# Designing a nanobody against a Chloroflexota antibiotic biosynthesis monooxygenase

This site on the antibiotic biosynthesis monooxygenase of a Chloroflexota bacterium poses a problem of mixed chemistry. An aromatic ring lies among charged side chains and exposed backbone, so a binder has to cover nonpolar surface while offering hydrogen bonds to the polar groups it shields from water.

Target sequence: MAAQIVRVWGGFGTNDGVDRYCLEHFSNSVLPHLRSIDGFVEVKVMTRQSLGETEVVVATTWDSIESVKAFAGDDYEKAVVEPIVGQLLSRFDDRVAHFRVAVAASRAAT

Starting nanobody: QVQLQESGGGLVQAGGSLRLSCAASGYTVSTANNGWYRQAPGKEREFVAAINILGGTNYADSVKGRFTISRDNAKNTVYLQMNSLKPEDTAVYYCAAFRGIWRGLDYWGQGTQVTVSS

Folding the sequences together gives this model.
Amino acid sequence: MAAQIVRVWGGFGTNDGVDRYCLEHFSNSVLPHLRSIDGFVEVKVMTRQSLGETEVVVATTWDSIESVKAFAGDDYEKAVVEPIVGQLLSRFDDRVAHFRVAVAASRAAT
Amino acid sequence: QVQLQESGGGLVQAGGSLRLSCAASGYTVSTANNGWYRQAPGKEREFVAAINILGGTNYADSVKGRFTISRDNAKNTVYLQMNSLKPEDTAVYYCAAFRGIWRGLDYWGQGTQVTVSS
Repeated sequence: MAAQIVRVWGGFGTNDGVDRYCLEHFSNSVLPHLRSIDGFVEVKVMTRQSLGETEVVVATTWDSIESVKAFAGDDYEKAVVEPIVGQLLSRFDDRVAHFRVAVAASRAAT
Repeated sequence: QVQLQESGGGLVQAGGSLRLSCAASGYTVSTANNGWYRQAPGKEREFVAAINILGGTNYADSVKGRFTISRDNAKNTVYLQMNSLKPEDTAVYYCAAFRGIWRGLDYWGQGTQVTVSS
């Protein structure tokens, strides 16, 4: 069985820029796109304060690298970034990291 | 090796203007995220302005409408035009380049002092 893949992308912005990224752009455009791809598993969008800016990290989980390619294309390390992001975030990566999941665990179901 | 060198700081009266320059080597400014940050004595470093990889600009609320970030690709240089300067703008200004946000691959200049007298 091929291991799941976690794809990690990040950026920074003002509190307002990151709030709009998460609550408007991500929810309205990115999330529906992700859900349309077979092999998309889950996403966490995480924020923290850093040097007077707000950092955002998007971690998507995929069943396989083939599923990632269905989302990102053959050059899958290139970020999938819509033009609106240039208005919302002060900086962000154009390339992303991919991790093969070696260990995953969750608390037991009740 | 990425190197960033700020210049253009100095003493200016309130209401005056300065233009800061950040000469970059080791990368192309048009393909990267660049920013200006500042640190006043006894305070944490704070965000001032950025120009991202899509060419979008963002500003701290305290400088919107007064400061403009730009870049000159032929000179591989990033600028901060500072107008209507106030005493609270007094700080050391740092140029930064960001190439690997989640990896912490950030590069910083050594800073240039801006002092705004009342």

Residues are numbered sequentially along each chain, without an antibody numbering scheme. Every structure and binding effect here is computed, not measured. Each round edits the working design, the best one so far, beginning with the starting nanobody.

## Round 1

Should I expect histidine in place of Asn52 and aspartate in place of Gly56, both in CDR2, to leave binding intact, or change it?

Prediction: Change it, much for the worse. Asn52 hydrogen-bonds to the backbone of target Gly86 and Leu89, while binder Gly56 only grazes Gly86. The variant cannot be placed reliably on the target. Losing those bonds is a plausible cause, but the added charge could also matter.

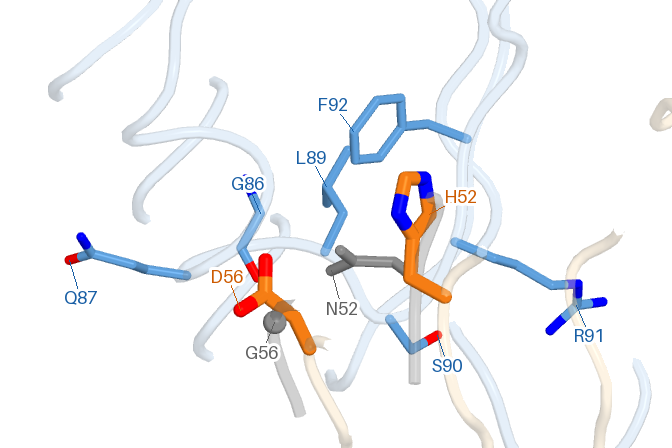
Histidine at 52 and aspartate at 56 near target Gly86 and Leu89, with old side chains gray, new ones orange and target residues blue. The close-ups each come from a single predicted structure, whose polar contacts are dashed; a bond that most other predictions lack is treated as absent in the text.

## Round 2

What's the likely effect of glycine in place of both Ala32 in CDR1 and Leu54 in CDR2?

Prediction: Likely a large loss in binding. Leu54 rests against target Gly86 and Phe92, whereas Ala32 has no lasting contact. No dependable complex emerges after the edits. Glycine removes the leucine's nonpolar surface and may loosen either loop.

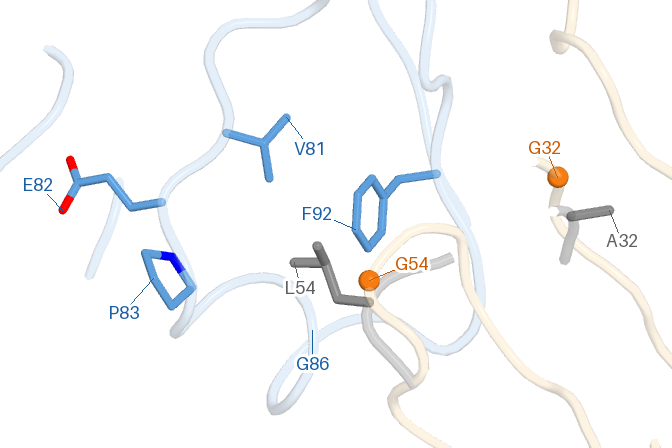
Glycine at 32 and 54, with target Val81, Gly86 and Phe92.

## Round 3

Which direction does predicted affinity move with tryptophan in place of Asn33 in CDR1 and glutamine in place of Phe98 in CDR3?

Prediction: Sharply downward. Both original residues lie against target Arg91, and Asn33 also hydrogen-bonds to the backbone of target Phe92. The variant's position is uncertain. Tryptophan may be too bulky, or glutamine a poor substitute for a flat ring against arginine.

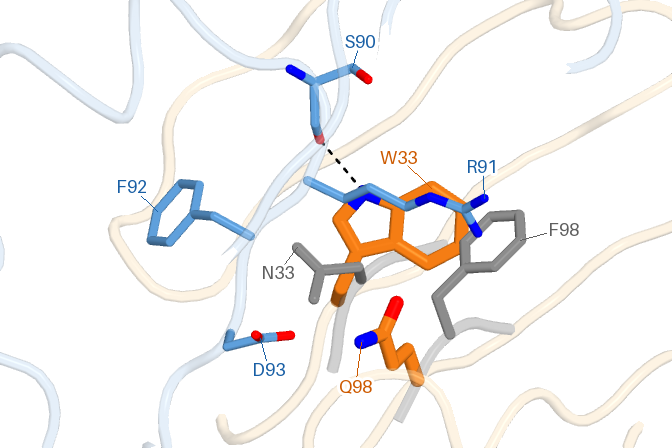
Tryptophan at 33 and glutamine at 98, with target Arg91 and Phe92.

## Round 4

Should I expect tyrosine in place of Leu105 in CDR3 to leave binding intact, or change it?

Prediction: Leave it essentially intact. Neither side chain keeps in contact with the target, which probably explains the tolerance. The starting nanobody remains the working design.

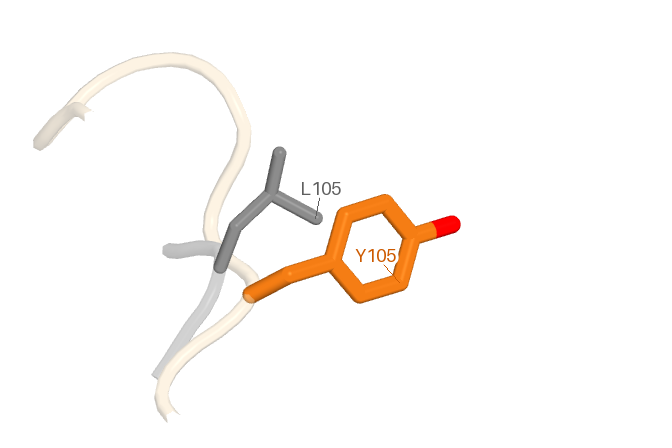
Tyrosine at 105, with no target residue close enough to draw.

## Round 5

What's the likely effect of serine in place of Ile51 and tyrosine in place of Ile53, both in CDR2?

Prediction: Likely a gain in binding. Tyr53 keeps the isoleucine's contacts with target Phe92 and Asp94, and adds packing and a hydrogen bond to the backbone at target Asp93. Position 51 gives up a faint contact with target Ser90. Elsewhere, binder Glu44 meets target Leu51, and binder Ile101 meets target Arg95. Tyrosine's ring and hydroxyl seem suited to this mixed surface, though the edits' effects cannot be separated. Both enter the working design.

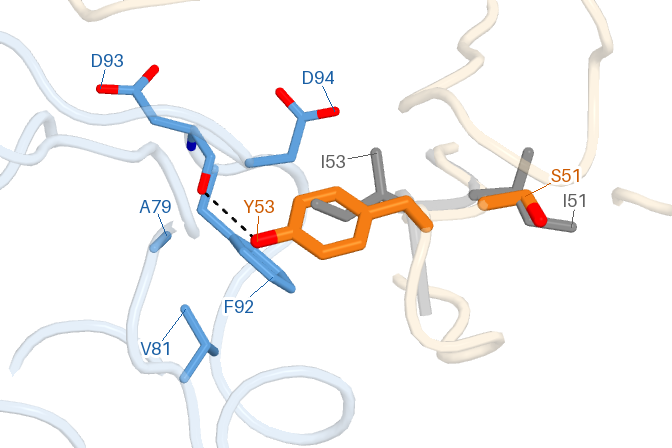
Serine at 51 and tyrosine at 53, with target Phe92, Asp93 and Asp94.

## Round 6

Which direction does predicted affinity move with serine in place of Asn52 in CDR2 and isoleucine in place of Gly100 in CDR3?

Prediction: Steeply downward. Asn52 bonds to the target's backbone, and the backbone of Gly100 hydrogen-bonds to target Asp94. The variant has no trustworthy bound structure. Serine may be too short, and isoleucine may resist a loop shape that glycine allows.

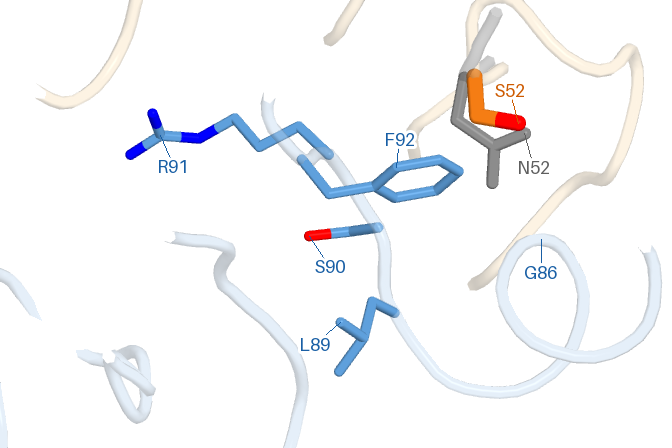
Serine at 52, with target Gly86, Leu89 and Phe92.

## Round 7

Should I expect proline in place of Leu54 to leave binding intact, or change it?

Prediction: Change it, greatly for the worse. Leucine covers target Gly86 and Phe92, and with proline the binder has no convincing placement. Proline reaches less far and restricts the backbone, so lost packing or a distorted CDR2 could be responsible.

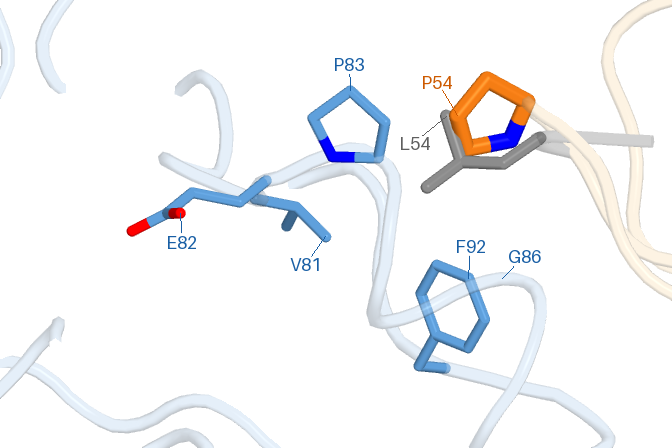
Proline at 54, with the variant laid onto the earlier design's pose beside target Gly86 and Phe92.

## Round 8

What's the likely effect of threonine in place of Ile101 in CDR3?

Prediction: Likely a gain in binding. Both residues lie against target Arg95, Val96 and Ala97, while binder Trp102 trades target Ala97 and Phe99 for Val57. These contacts do not clearly explain the gain, although a smaller, more polar side chain may suit the charged surroundings. Thr101 joins the working design.

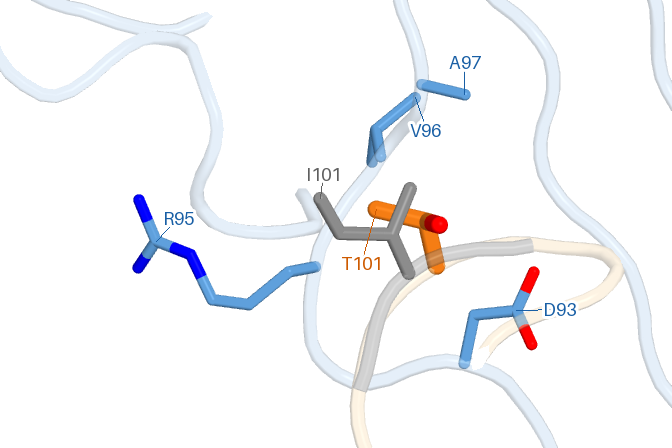
Threonine at 101, with target Asp93, Arg95, Val96 and Ala97.

## Round 9

Which direction does predicted affinity move with arginine in place of Trp102 in CDR3?

Prediction: Upward. Tryptophan sits against target Val8 and Val57, with its backbone bonded to target Asp93, whereas arginine merely brushes target Ala97. Meanwhile, binder Thr101 leaves target Arg95 and Val96 for Gly10 and Gly11, and binder Gly100 loses its bond to target Asp94. The benefit may therefore come from how the loop settles. Arg102 is carried forward.

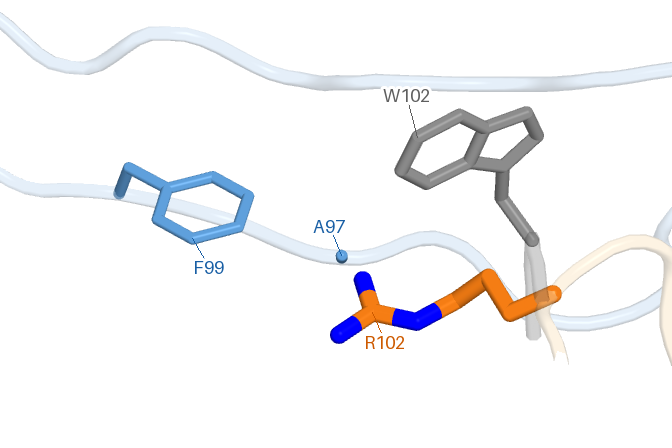
Arginine at 102 near target Ala97 and Phe99, with the old binder laid onto the new pose.

## Round 10

Should I expect leucine in place of Tyr53 and tyrosine in place of Phe98 to leave binding intact, or change it?

Prediction: Change it, much for the worse. Leu53 still touches target Phe92 and Asp94 but loses Asp93. Tyr98 keeps target Arg91, reaches Phe92 and hydrogen-bonds to Asp93, while binder Thr101 loses target Gly10, Gly11 and Phe12. The new bond apparently fails to offset the losses, and either edit could be at fault.

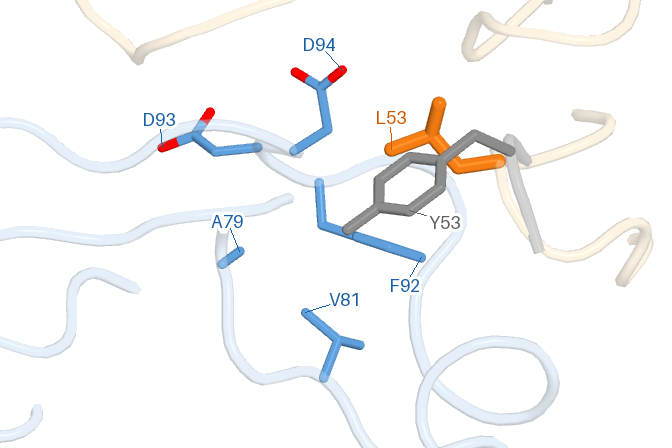
Leucine at 53, with target Phe92, Asp93 and Asp94.

## Round 11

What's the likely effect of serine in place of Arg102?

Prediction: Likely a loss in binding. Where arginine hardly meets the target, serine bonds to target Asp93 through both side chain and backbone. Yet binder Thr101 slips from target Gly10, Gly11 and Phe12 back to Arg95 and Val96, where it lies when 102 is tryptophan. Its placement seems to matter more than the added bonds.

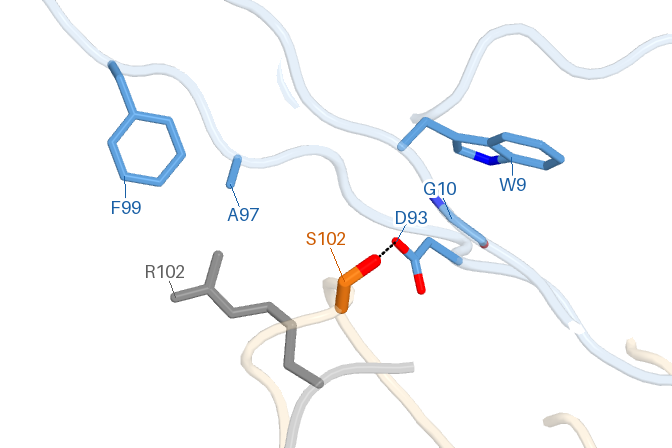
Serine at 102, with target Gly10, Asp93 and Ala97.

## Round 12

Which direction does predicted affinity move with threonine in place of Leu105?

Prediction: Nowhere to speak of; it stays put. Like leucine and tyrosine, threonine forms no persistent target contact here. The working design keeps Leu105.

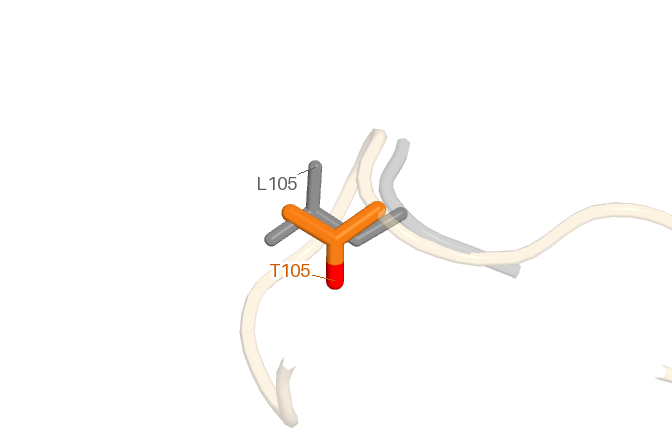
Threonine at 105, with no target residue within drawing range.

## Round 13

Should I expect serine in place of Asn52, on its own, to leave binding intact, or change it?

Prediction: Change it, greatly for the worse. Serine still touches target Phe92 but loses the hydrogen bonds to the backbone of Gly86 and Leu89. Binder Leu54 shifts from target Gly86 to Val81, and binder Thr101 loses target Gly10 and Gly11. A new salt bridge from binder Arg102 to target Glu55 does not compensate. Unlike round 6, this isolates the edit, and it suggests that the longer amide anchors CDR2.

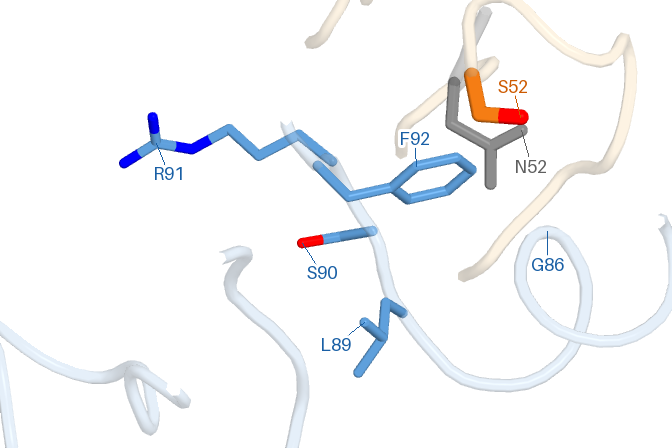
Serine at 52 beside target Gly86, Leu89 and Phe92.

## Round 14

What's the likely effect of serine in place of Arg99 in CDR3?

Prediction: Likely a loss in binding. Arginine only skims target Asp94, and serine has no stable contact. Binder Gly100 gains backbone bonds to target Asp94 and Arg95, but binder Thr101 again leaves target Gly10, Gly11 and Phe12. The effect is probably indirect, through the shape of the loop.

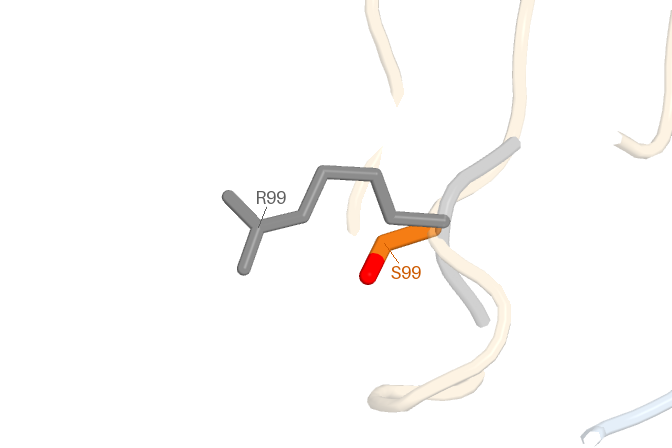
Serine at 99, with no target residue near enough to show.

## Round 15

Which direction does predicted affinity move with serine in place of Tyr53?

Prediction: Downward. Serine hydrogen-bonds to target Asp94 but gives up the tyrosine's packing across Phe92, Asp93 and Asp94, along with its bond to the Asp93 backbone. A hydroxyl without the ring's surface and reach appears insufficient.

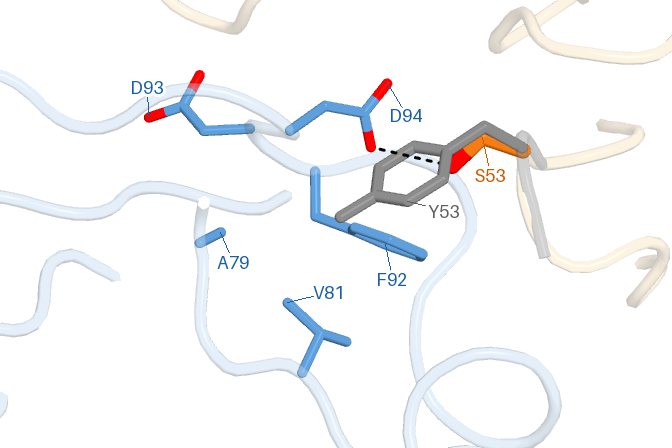
Serine at 53, with target Phe92, Asp93 and Asp94.

## Round 16

Should I expect phenylalanine in place of Arg99 to leave binding intact, or change it?

Prediction: Leave it about intact. Both side chains make only glancing contact with target Asp94. Taken with the serine result, this suggests that bulk matters more here than positive charge. Arg99 stays in the working design.

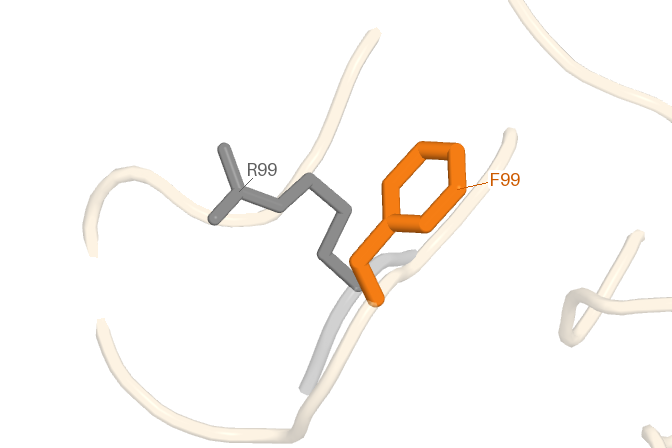
Phenylalanine at binder position 99, with no target residue close enough to draw.

## Round 17

What's the likely effect of threonine in place of Tyr53?

Prediction: Likely a loss in binding. Like serine, threonine bonds to target Asp94 but loses the broad packing and the bond to the backbone of target Asp93. Its extra methyl group seems to be no substitute for a ring.

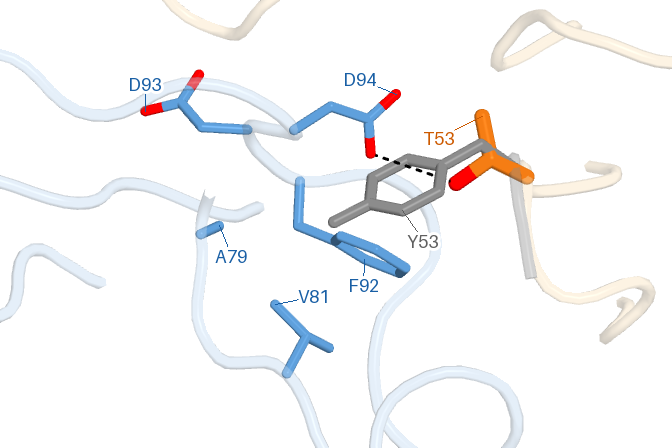
Threonine at 53, with target Phe92, Asp93 and Asp94.

## Round 18

Which direction does predicted affinity move with isoleucine in place of both Tyr53 and Thr101?

Prediction: Far downward. Ile53 retains target Phe92 and Asp94 but loses Asp93. Thr101 nestles against target Gly10, Gly11, Phe12, Phe92 and Asp93, bonding to Asp93 through backbone and side chain, whereas Ile101 scarcely reaches that aspartate. Each reversion removes a hydroxyl that could partner Asp93, but their shares of the loss are unknown.

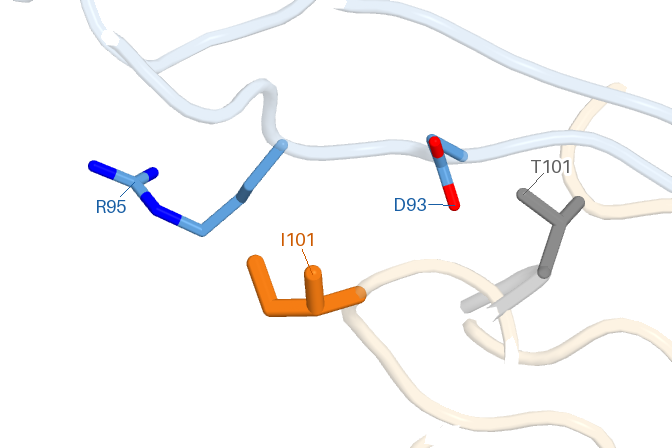
Isoleucine at 101 near target Asp93 and Arg95, with the old binder laid onto the new pose.

## Round 19

Should I expect phenylalanine in place of Tyr59 in CDR2 to leave binding intact, or change it?

Prediction: Leave it essentially intact. Either ring only grazes target Thr14, so the hydroxyl appears to contribute little. The working design keeps Tyr59.

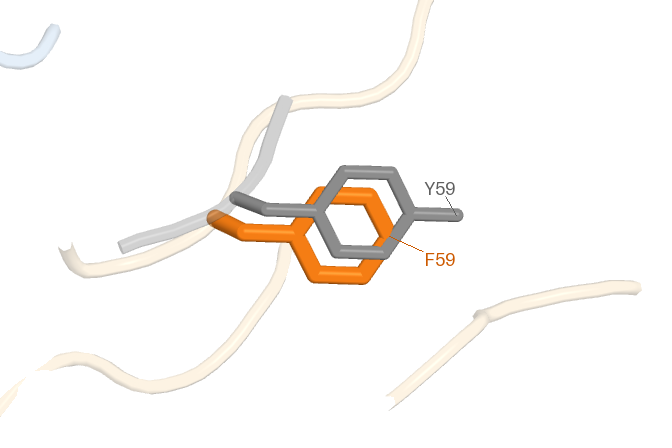
Phenylalanine at 59, with no target residue near enough to show.

## What this target wants from a binder

The best design overall comes from round 9 and is predicted to bind far better than the starting nanobody. It carries serine in place of Ile51, tyrosine in place of Ile53, threonine in place of Ile101 and arginine in place of Trp102. Its interface is modelled with confidence, though real binding is untested.

Final nanobody: QVQLQESGGGLVQAGGSLRLSCAASGYTVSTANNGWYRQAPGKEREFVAASNYLGGTNYADSVKGRFTISRDNAKNTVYLQMNSLKPEDTAVYYCAAFRGTRRGLDYWGQGTQVTVSS

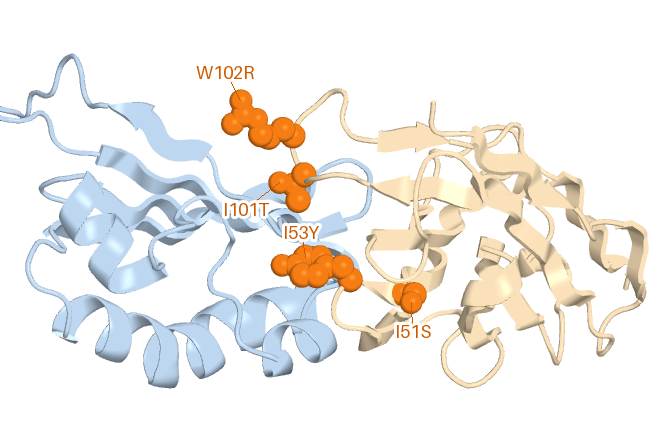
The whole final complex, with the target pale blue, the binder pale orange and side chains that differ from the start as orange spheres.

The predictions favor a binder that surrounds target Phe92 and hydrogen-bonds to the nearby backbone. In CDR2, that means an asparagine amide at 52 for target Gly86 and Leu89, a tyrosine at 53 to cover Phe92 and reach the Asp93 backbone, and a nonpolar leucine at 54. Binder Asn33 and Phe98 lie against target Arg91 and are best retained, although neither is tested alone. Binder Tyr37, Phe47, Ala50 and Asn58, never edited, complete the modelled interface around target Glu53, Gln87 and Ser90.

In CDR3, the predictions favor a small, polar threonine at 101, tucked against target Gly10, Gly11 and Phe12 and bonded to Asp93. Arginine at binder position 102 and a large side chain at 99 appear to support this arrangement while hardly touching the target. Binder positions 59 and 105 tolerate the edits tried.

The predictions argue against serine at binder position 52, small side chains at 53, proline at 54 and serine at 99 or 102. They also disfavor gaining a hydrogen bond or salt bridge at the cost of pulling binder Thr101 away from the target's glycines.